# Mutating a minibinder against NADH-ubiquinone oxidoreductase

A tyrosine on a helix, one turn from a lysine and beside a largely hydrophobic strand, marks this site on Komagataella NADH-ubiquinone oxidoreductase. A 63-residue minibinder faces it with helices 1 and 3.

Target: MSSKFVFPKVVKELRFFLSQTGEASVPLRSFLTKTYPAIKKANPTLPILIREAYGIPPSVTARLEKGHEVKTNLEGFSADQIAKTLQSIA

Starting binder: SEEEKAEIIMTAILFYFLFLYREKGYSKKKVLKGFKKALKKYVPSYDSERIKDAINLLNIMVQ

In silico complex, binder last:
């Protein structure tokens, strides 16, 4: 369902932290490979940034209003759990 | 706004190079190099950090 990733307007930016080669980031890289086009089609003006560093554990940070940020550690999450995490961001 | 236009343009360019990789058999190296050049030409508002973020995204999607 292409519209299941519609983020509220309060979400100003998403930042994904991951390693391009690390095993811990494999589910997140796979999720983004399959799902980023649908997310971007549903949120065409929302910046979705990829912050890469060697060995960094996978996480997602949502930037909200007034500089508030919410970070969720994704280490150990499956692709389905990552999808549910994004769906719960508000 | 200019930031919103840049996101739309970057995304269109990203999908074009992803199409070249997946459907036309272009090499990973060629699409990454072409994507970087296209961002510099068509999204001049991106600084080097934002270009790097966009390249990281395509790099994930082409393995």
């Amino acid at each position: 369902m292409s519209s299941k990733f519609v983020f509220p307007k309060v979400v100003k930016e998403l930042r994904f932290f991951l390693s391009q080669t690390g095993e811990a980031s494999v589910p997140l890289r796979s999720f983004l490979t399959k799902t980023y086009p649908a997310i971007k089609k549903a949120n065409p003006t929302l910046p979705i940034l990829i912050r890469e560093a060697y060995g960094i554990p996978p996480s997602v940070t949502a930037r909200l209003e007034k500089g508030h940020e919410v970070k969720t550690n994704l280490e150990g999450f499956s692709a389905d759990q990552i999808a549910k995490t994004l769906q719960s961001i508000a | 706004s200019e930031e919103e236009k840049a996101e739309i343009i970057m995304t269109a360019i990203l999908f074009y190079f992803l199409f070249l990789y997946r459907e036309k058999g272009y090499s990973k190296k060629k699409v990454l190099k072409g994507f970087k050049k296209a961002l510099k030409k068509y999204v001049p508002s991106y600084d080097s950090e934002r270009i790097k973020d966009a390249i990281n995204l395509l790099n994930i999607m082409v393995q």

All structures and binding effects here are computed, not measured. Each mutant is built on and compared with the reference, the best design so far, initially the starting binder. Mutated positions always belong to the binder.

## F to T at position 15

Does helix 1 need this aromatic ring?

Prediction: The mutation is computed to be roughly neutral. Binder F15 rests against target Y36 and P37, while threonine makes no lasting contact, so the ring appears dispensable. The reference stays.

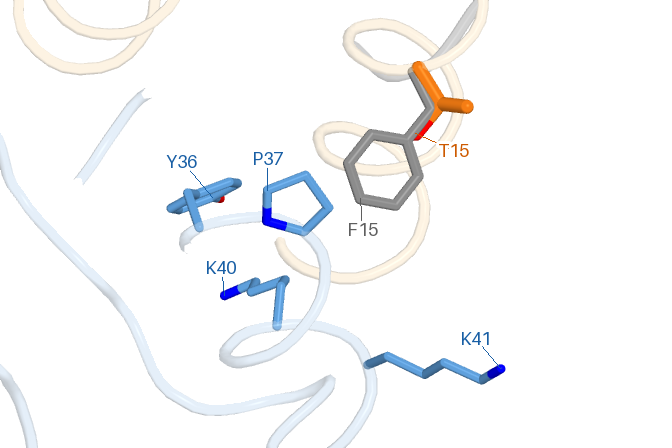
F to T at position 15 (old side chain gray, new orange), with target Y36, P37, K40 and K41 in blue. Dashes in these pictures mark polar contacts in a single prediction; only those that persist from model to model count as bonds in the text.

## E to K at position 7

What does reversing a charge on helix 1 do?

Prediction: It is predicted to destabilize the complex greatly. Binder E7 forms a salt bridge with target K40 and touches T45 and P47. The mutant has no reliable placement, plausibly because attraction becomes repulsion.

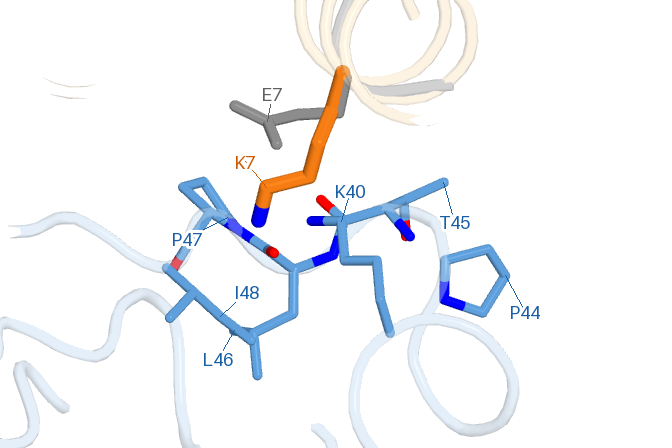
E to K at position 7, overlaid on the reference pose, near target K40, T45 and P47.

## R to I at position 50

How does a branched hydrophobic residue fare here on helix 3?

Prediction: The change is computed to be unfavorable. Binder R50 lies against target L49, whereas isoleucine, perhaps too short, holds no persistent contact.

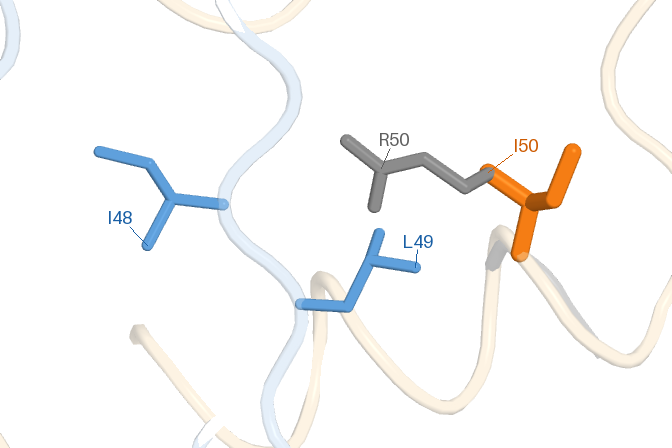
R to I at position 50, with target I48 and L49.

## E to Y at position 7, L to K at position 57

What if both contacting helices change together?

Prediction: Strong destabilization is predicted, with no dependable binding arrangement. Tyrosine cannot form the salt bridge to target K40, and lysine brings charge where binder L57 meets target Y36 and I50. Either could be responsible.

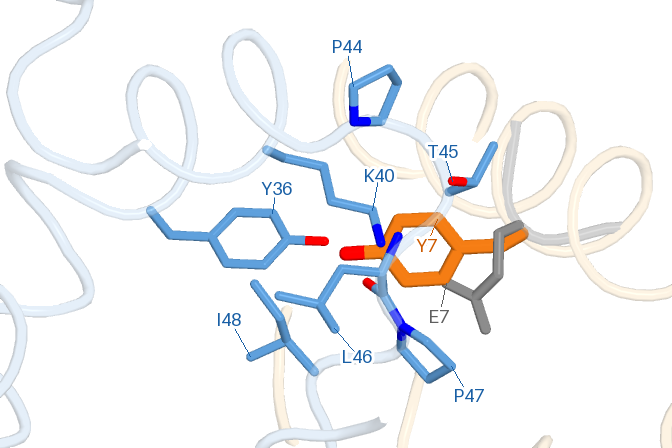
E to Y at position 7, overlaid on the reference pose, near target Y36, K40 and P47.

## F to Y at position 15

Does adding a hydroxyl to this ring matter?

Prediction: Computed stability is essentially unchanged. Tyrosine keeps contact with target P37 but not Y36, and binder Q63 gains a hydrogen bond to target Q20. The starting binder remains the reference.

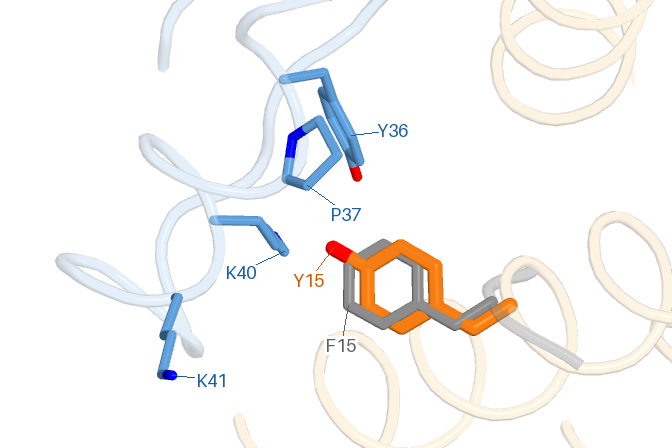
F to Y at position 15, beside target Y36 and P37.

## L to M at position 57

What does a longer, unbranched side chain do on helix 3?

Prediction: Methionine is predicted to stabilize the complex. It keeps leucine's contacts with target Y36 and I50 and adds L32, suggesting that its flexible chain fits this hydrophobic patch better. This mutant becomes the reference.

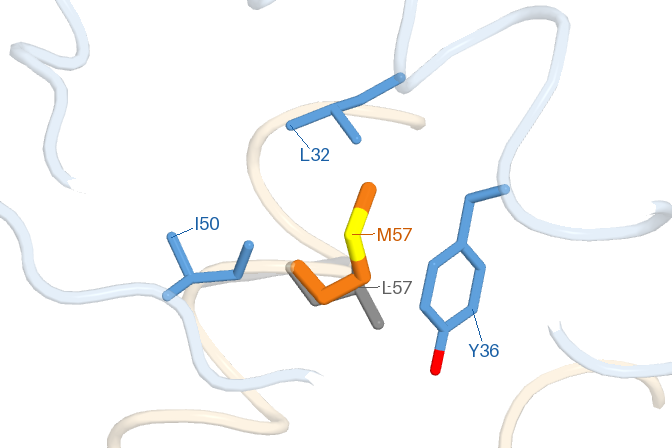
L to M at position 57, among target L32, Y36 and I50.

## E to Y at position 7, R to M at position 50

What follows when two charged residues become neutral?

Prediction: The pair is computed to be highly unfavorable. The reference uses these positions to engage target K40 and L49, respectively, and the mutant cannot be placed with confidence. The two effects cannot be separated.

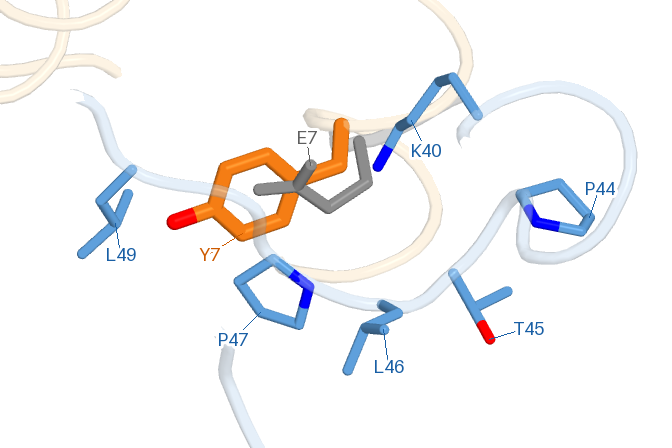
E to Y at position 7, with target K40, T45, P47 and L49.

## M to W at position 57

How does the hydrophobic patch respond to a large ring system?

Prediction: Tryptophan is predicted to destabilize the complex severely. It retains methionine's partners and adds target F16, I48 and L49, hydrogen bonding to the I48 backbone. However, binder N56 loses its backbone hydrogen bond to target Q20, and binder I60 leaves target L18. The bulk may push helix 3 out of position.

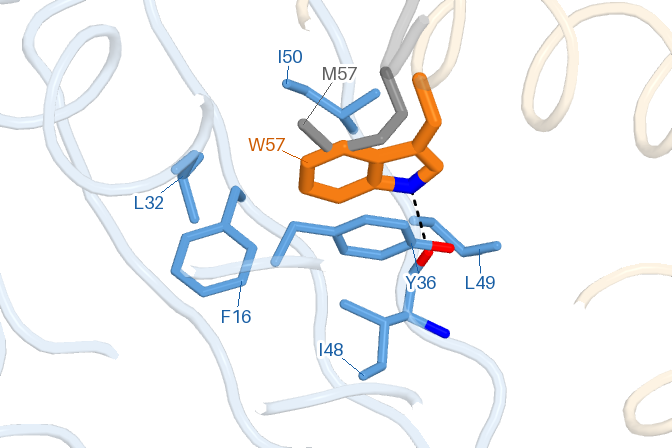
M to W at position 57, among target F16, L32, Y36, I48, L49 and I50.

## R to F at position 50

Can an aromatic ring stand in for arginine?

Prediction: An unfavorable effect is computed. Phenylalanine loses the contact with target L49, although binder R22 gains a hydrogen bond to the backbone of target T33. As with isoleucine, hydrophobicity seems no substitute for arginine's reach or charge.

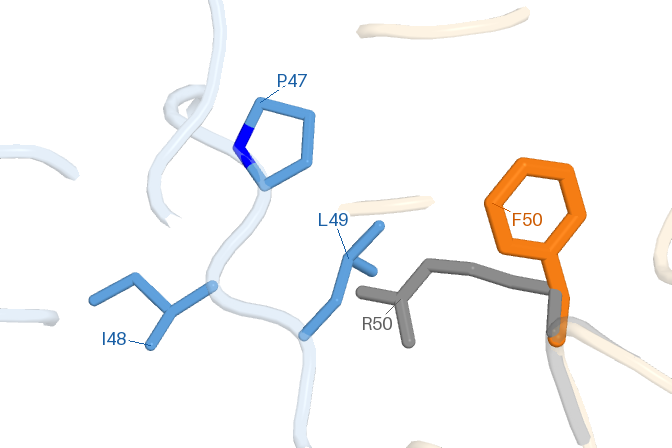
R to F at position 50, near target P47, I48 and L49.

## T to D at position 11

What does another negative charge on helix 1 do?

Prediction: Aspartate is computed to be favorable. Threonine simply touches target K40; aspartate adds a salt bridge to it, plus packing and a hydrogen bond with target Y36. These probably outweigh the contacts lost between binder F15 and target K41, and binder M61 and target Y36. The reference now carries D11 and M57.

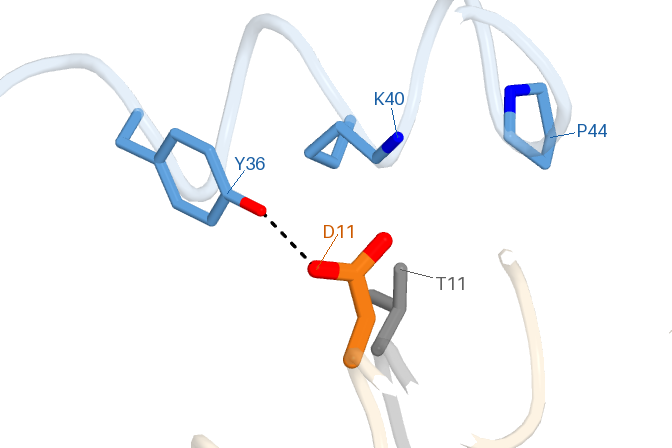
T to D at position 11, with target Y36, K40 and P44.

## E to Q at position 49, D to I at position 53

What happens without these two acids on helix 3?

Prediction: The complex is predicted to be much less stable, and its arrangement is uncertain. In the reference, binder E49 only grazes target R51, while binder D53 forms a salt bridge with it and touches target L49. Neither mutation is tested alone, so the cause remains open.

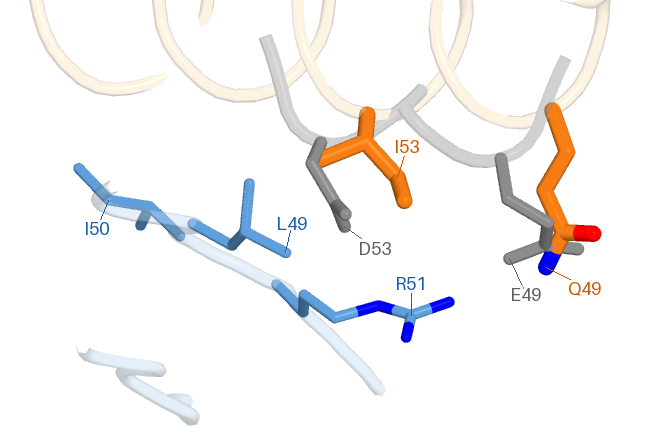
E to Q at position 49 and D to I at position 53, along target L49, I50 and R51.

## F to E at position 15, M to L at position 57

How does a new acid combine with restoring the original leucine?

Prediction: Together they are computed to be very unfavorable. Glutamate gives up the ring's contacts with target Y36 and P37, and leucine misses target L32. Binder D11 also stops packing against target Y36. Undoing the earlier gain probably contributes, but glutamate's share is unknown.

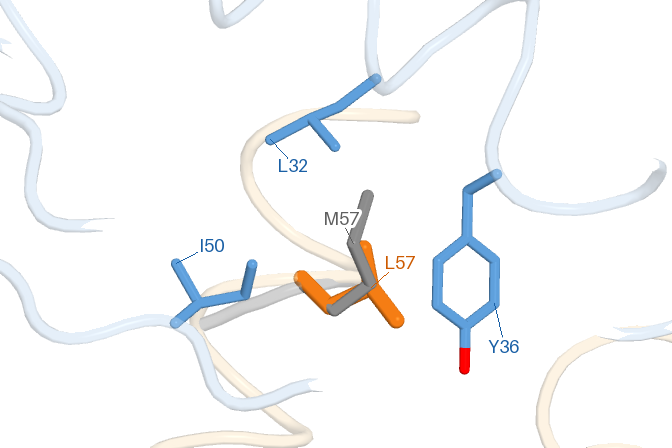
M to L at position 57, among target L32, Y36 and I50.

## I to T at position 60

Does a smaller, polar residue suit the end of helix 3?

Prediction: A large destabilization is predicted. Threonine keeps target R29 and hydrogen bonds to Q20 and, through its backbone, T33, but loses L18. Binder M57 also parts from target L32. Polar contacts apparently cannot replace this hydrophobic packing.

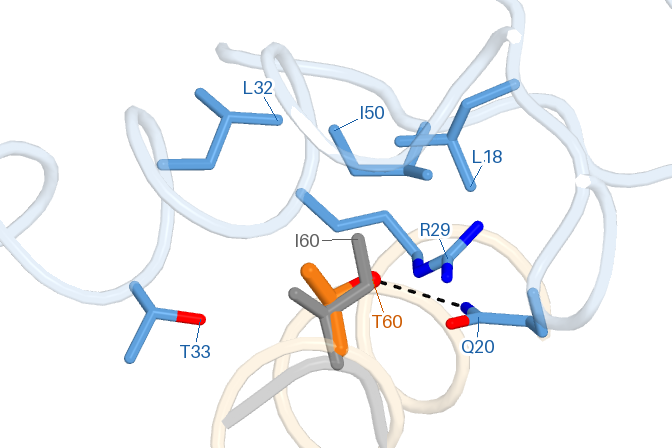
I to T at position 60, near target L18, Q20, R29 and T33.

## E to A at position 7

What if this side chain is trimmed to a methyl group?

Prediction: Alanine is computed to be unfavorable. The salt bridge disappears, leaving only glancing contact with target K40, P44 and T45. Binder E3 also approaches the like-charged target E13. Alongside the lysine mutant, this suggests the negative charge at position 7 matters.

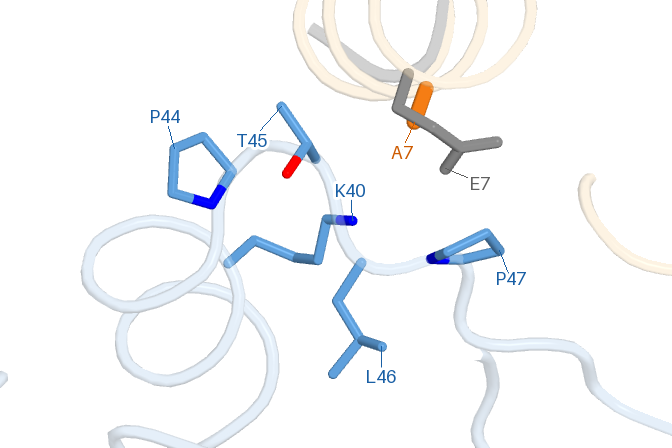
E to A at position 7, with target K40, P44, T45 and P47.

## D to M at position 53, N to A at position 56

What if two polar residues facing the target strand become nonpolar?

Prediction: The pair is predicted to stabilize the complex. Methionine gives up the salt bridge to target R51 but lies along L49, I50 and R51. Alanine loses a hydrogen bond to the target I50 backbone, yet still touches I50 and keeps its backbone bond to Q20. Binder I60 gains target L32 and I50, while binder M57 loses L32. Better overall packing may explain the gain, though neither mutation can be credited alone. Both join the reference.

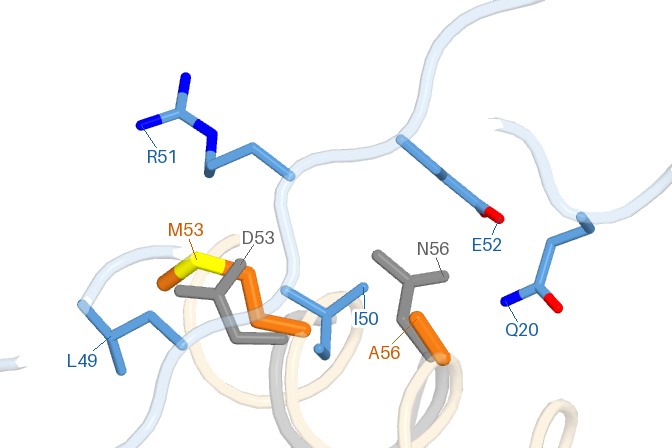
D to M at position 53 and N to A at position 56, with target Q20, L49, I50 and R51.

## I to V at position 60

How much does one carbon matter here?

Prediction: Valine is computed to be strongly unfavorable. It keeps target R29, T33 and I50 but loses L18 and L32, and binder A56, N59 and Q63 each lose an interaction with target Q20. Like threonine, it seems too short for this pocket.

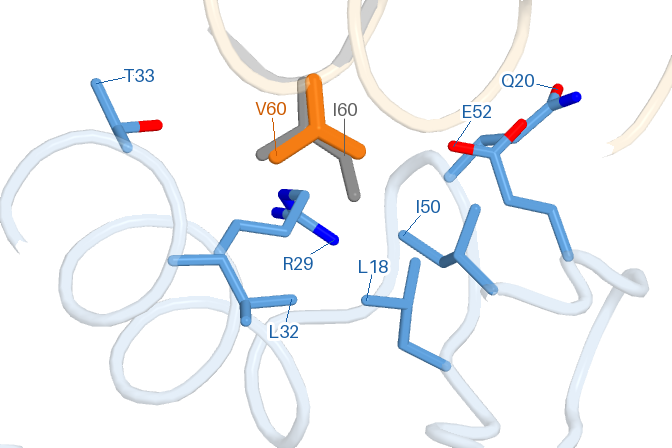
I to V at position 60, among target L18, Q20, R29, L32 and I50.

## What this target wants from a binder

The best design carries T to D at position 11, D to M at position 53, N to A at position 56 and L to M at position 57. It is predicted to form a far more stable complex than the starting binder, with a confidently modelled interface.

Final binder: SEEEKAEIIMDAILFYFLFLYREKGYSKKKVLKGFKKALKKYVPSYDSERIKMAIAMLNIMVQ

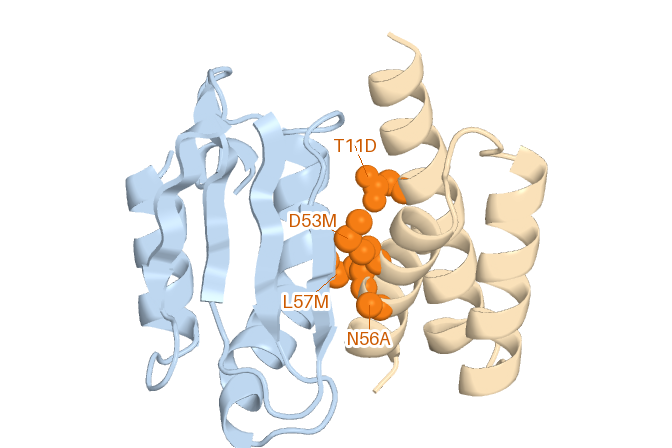
The final complex, with the target pale blue, the binder pale orange and mutated side chains as orange spheres.

On helix 1, the predictions favor acids at positions 7 and 11, both pairing with target K40, with binder D11 also hydrogen bonding to target Y36. Position 15 tolerates threonine or tyrosine.

On helix 3, they favor well-fitted nonpolar side chains: methionine at 57 against target Y36 and I50, isoleucine at 60 reaching target L18, and methionine at 53 combined with alanine at 56 along the strand. Arginine is preferred at 50, beside target L49.

They argue against removing or reversing the charge at 7, isoleucine or phenylalanine at 50, glutamine at 49 combined with isoleucine at 53, smaller residues at 60, and tryptophan at 57, despite its extra contacts.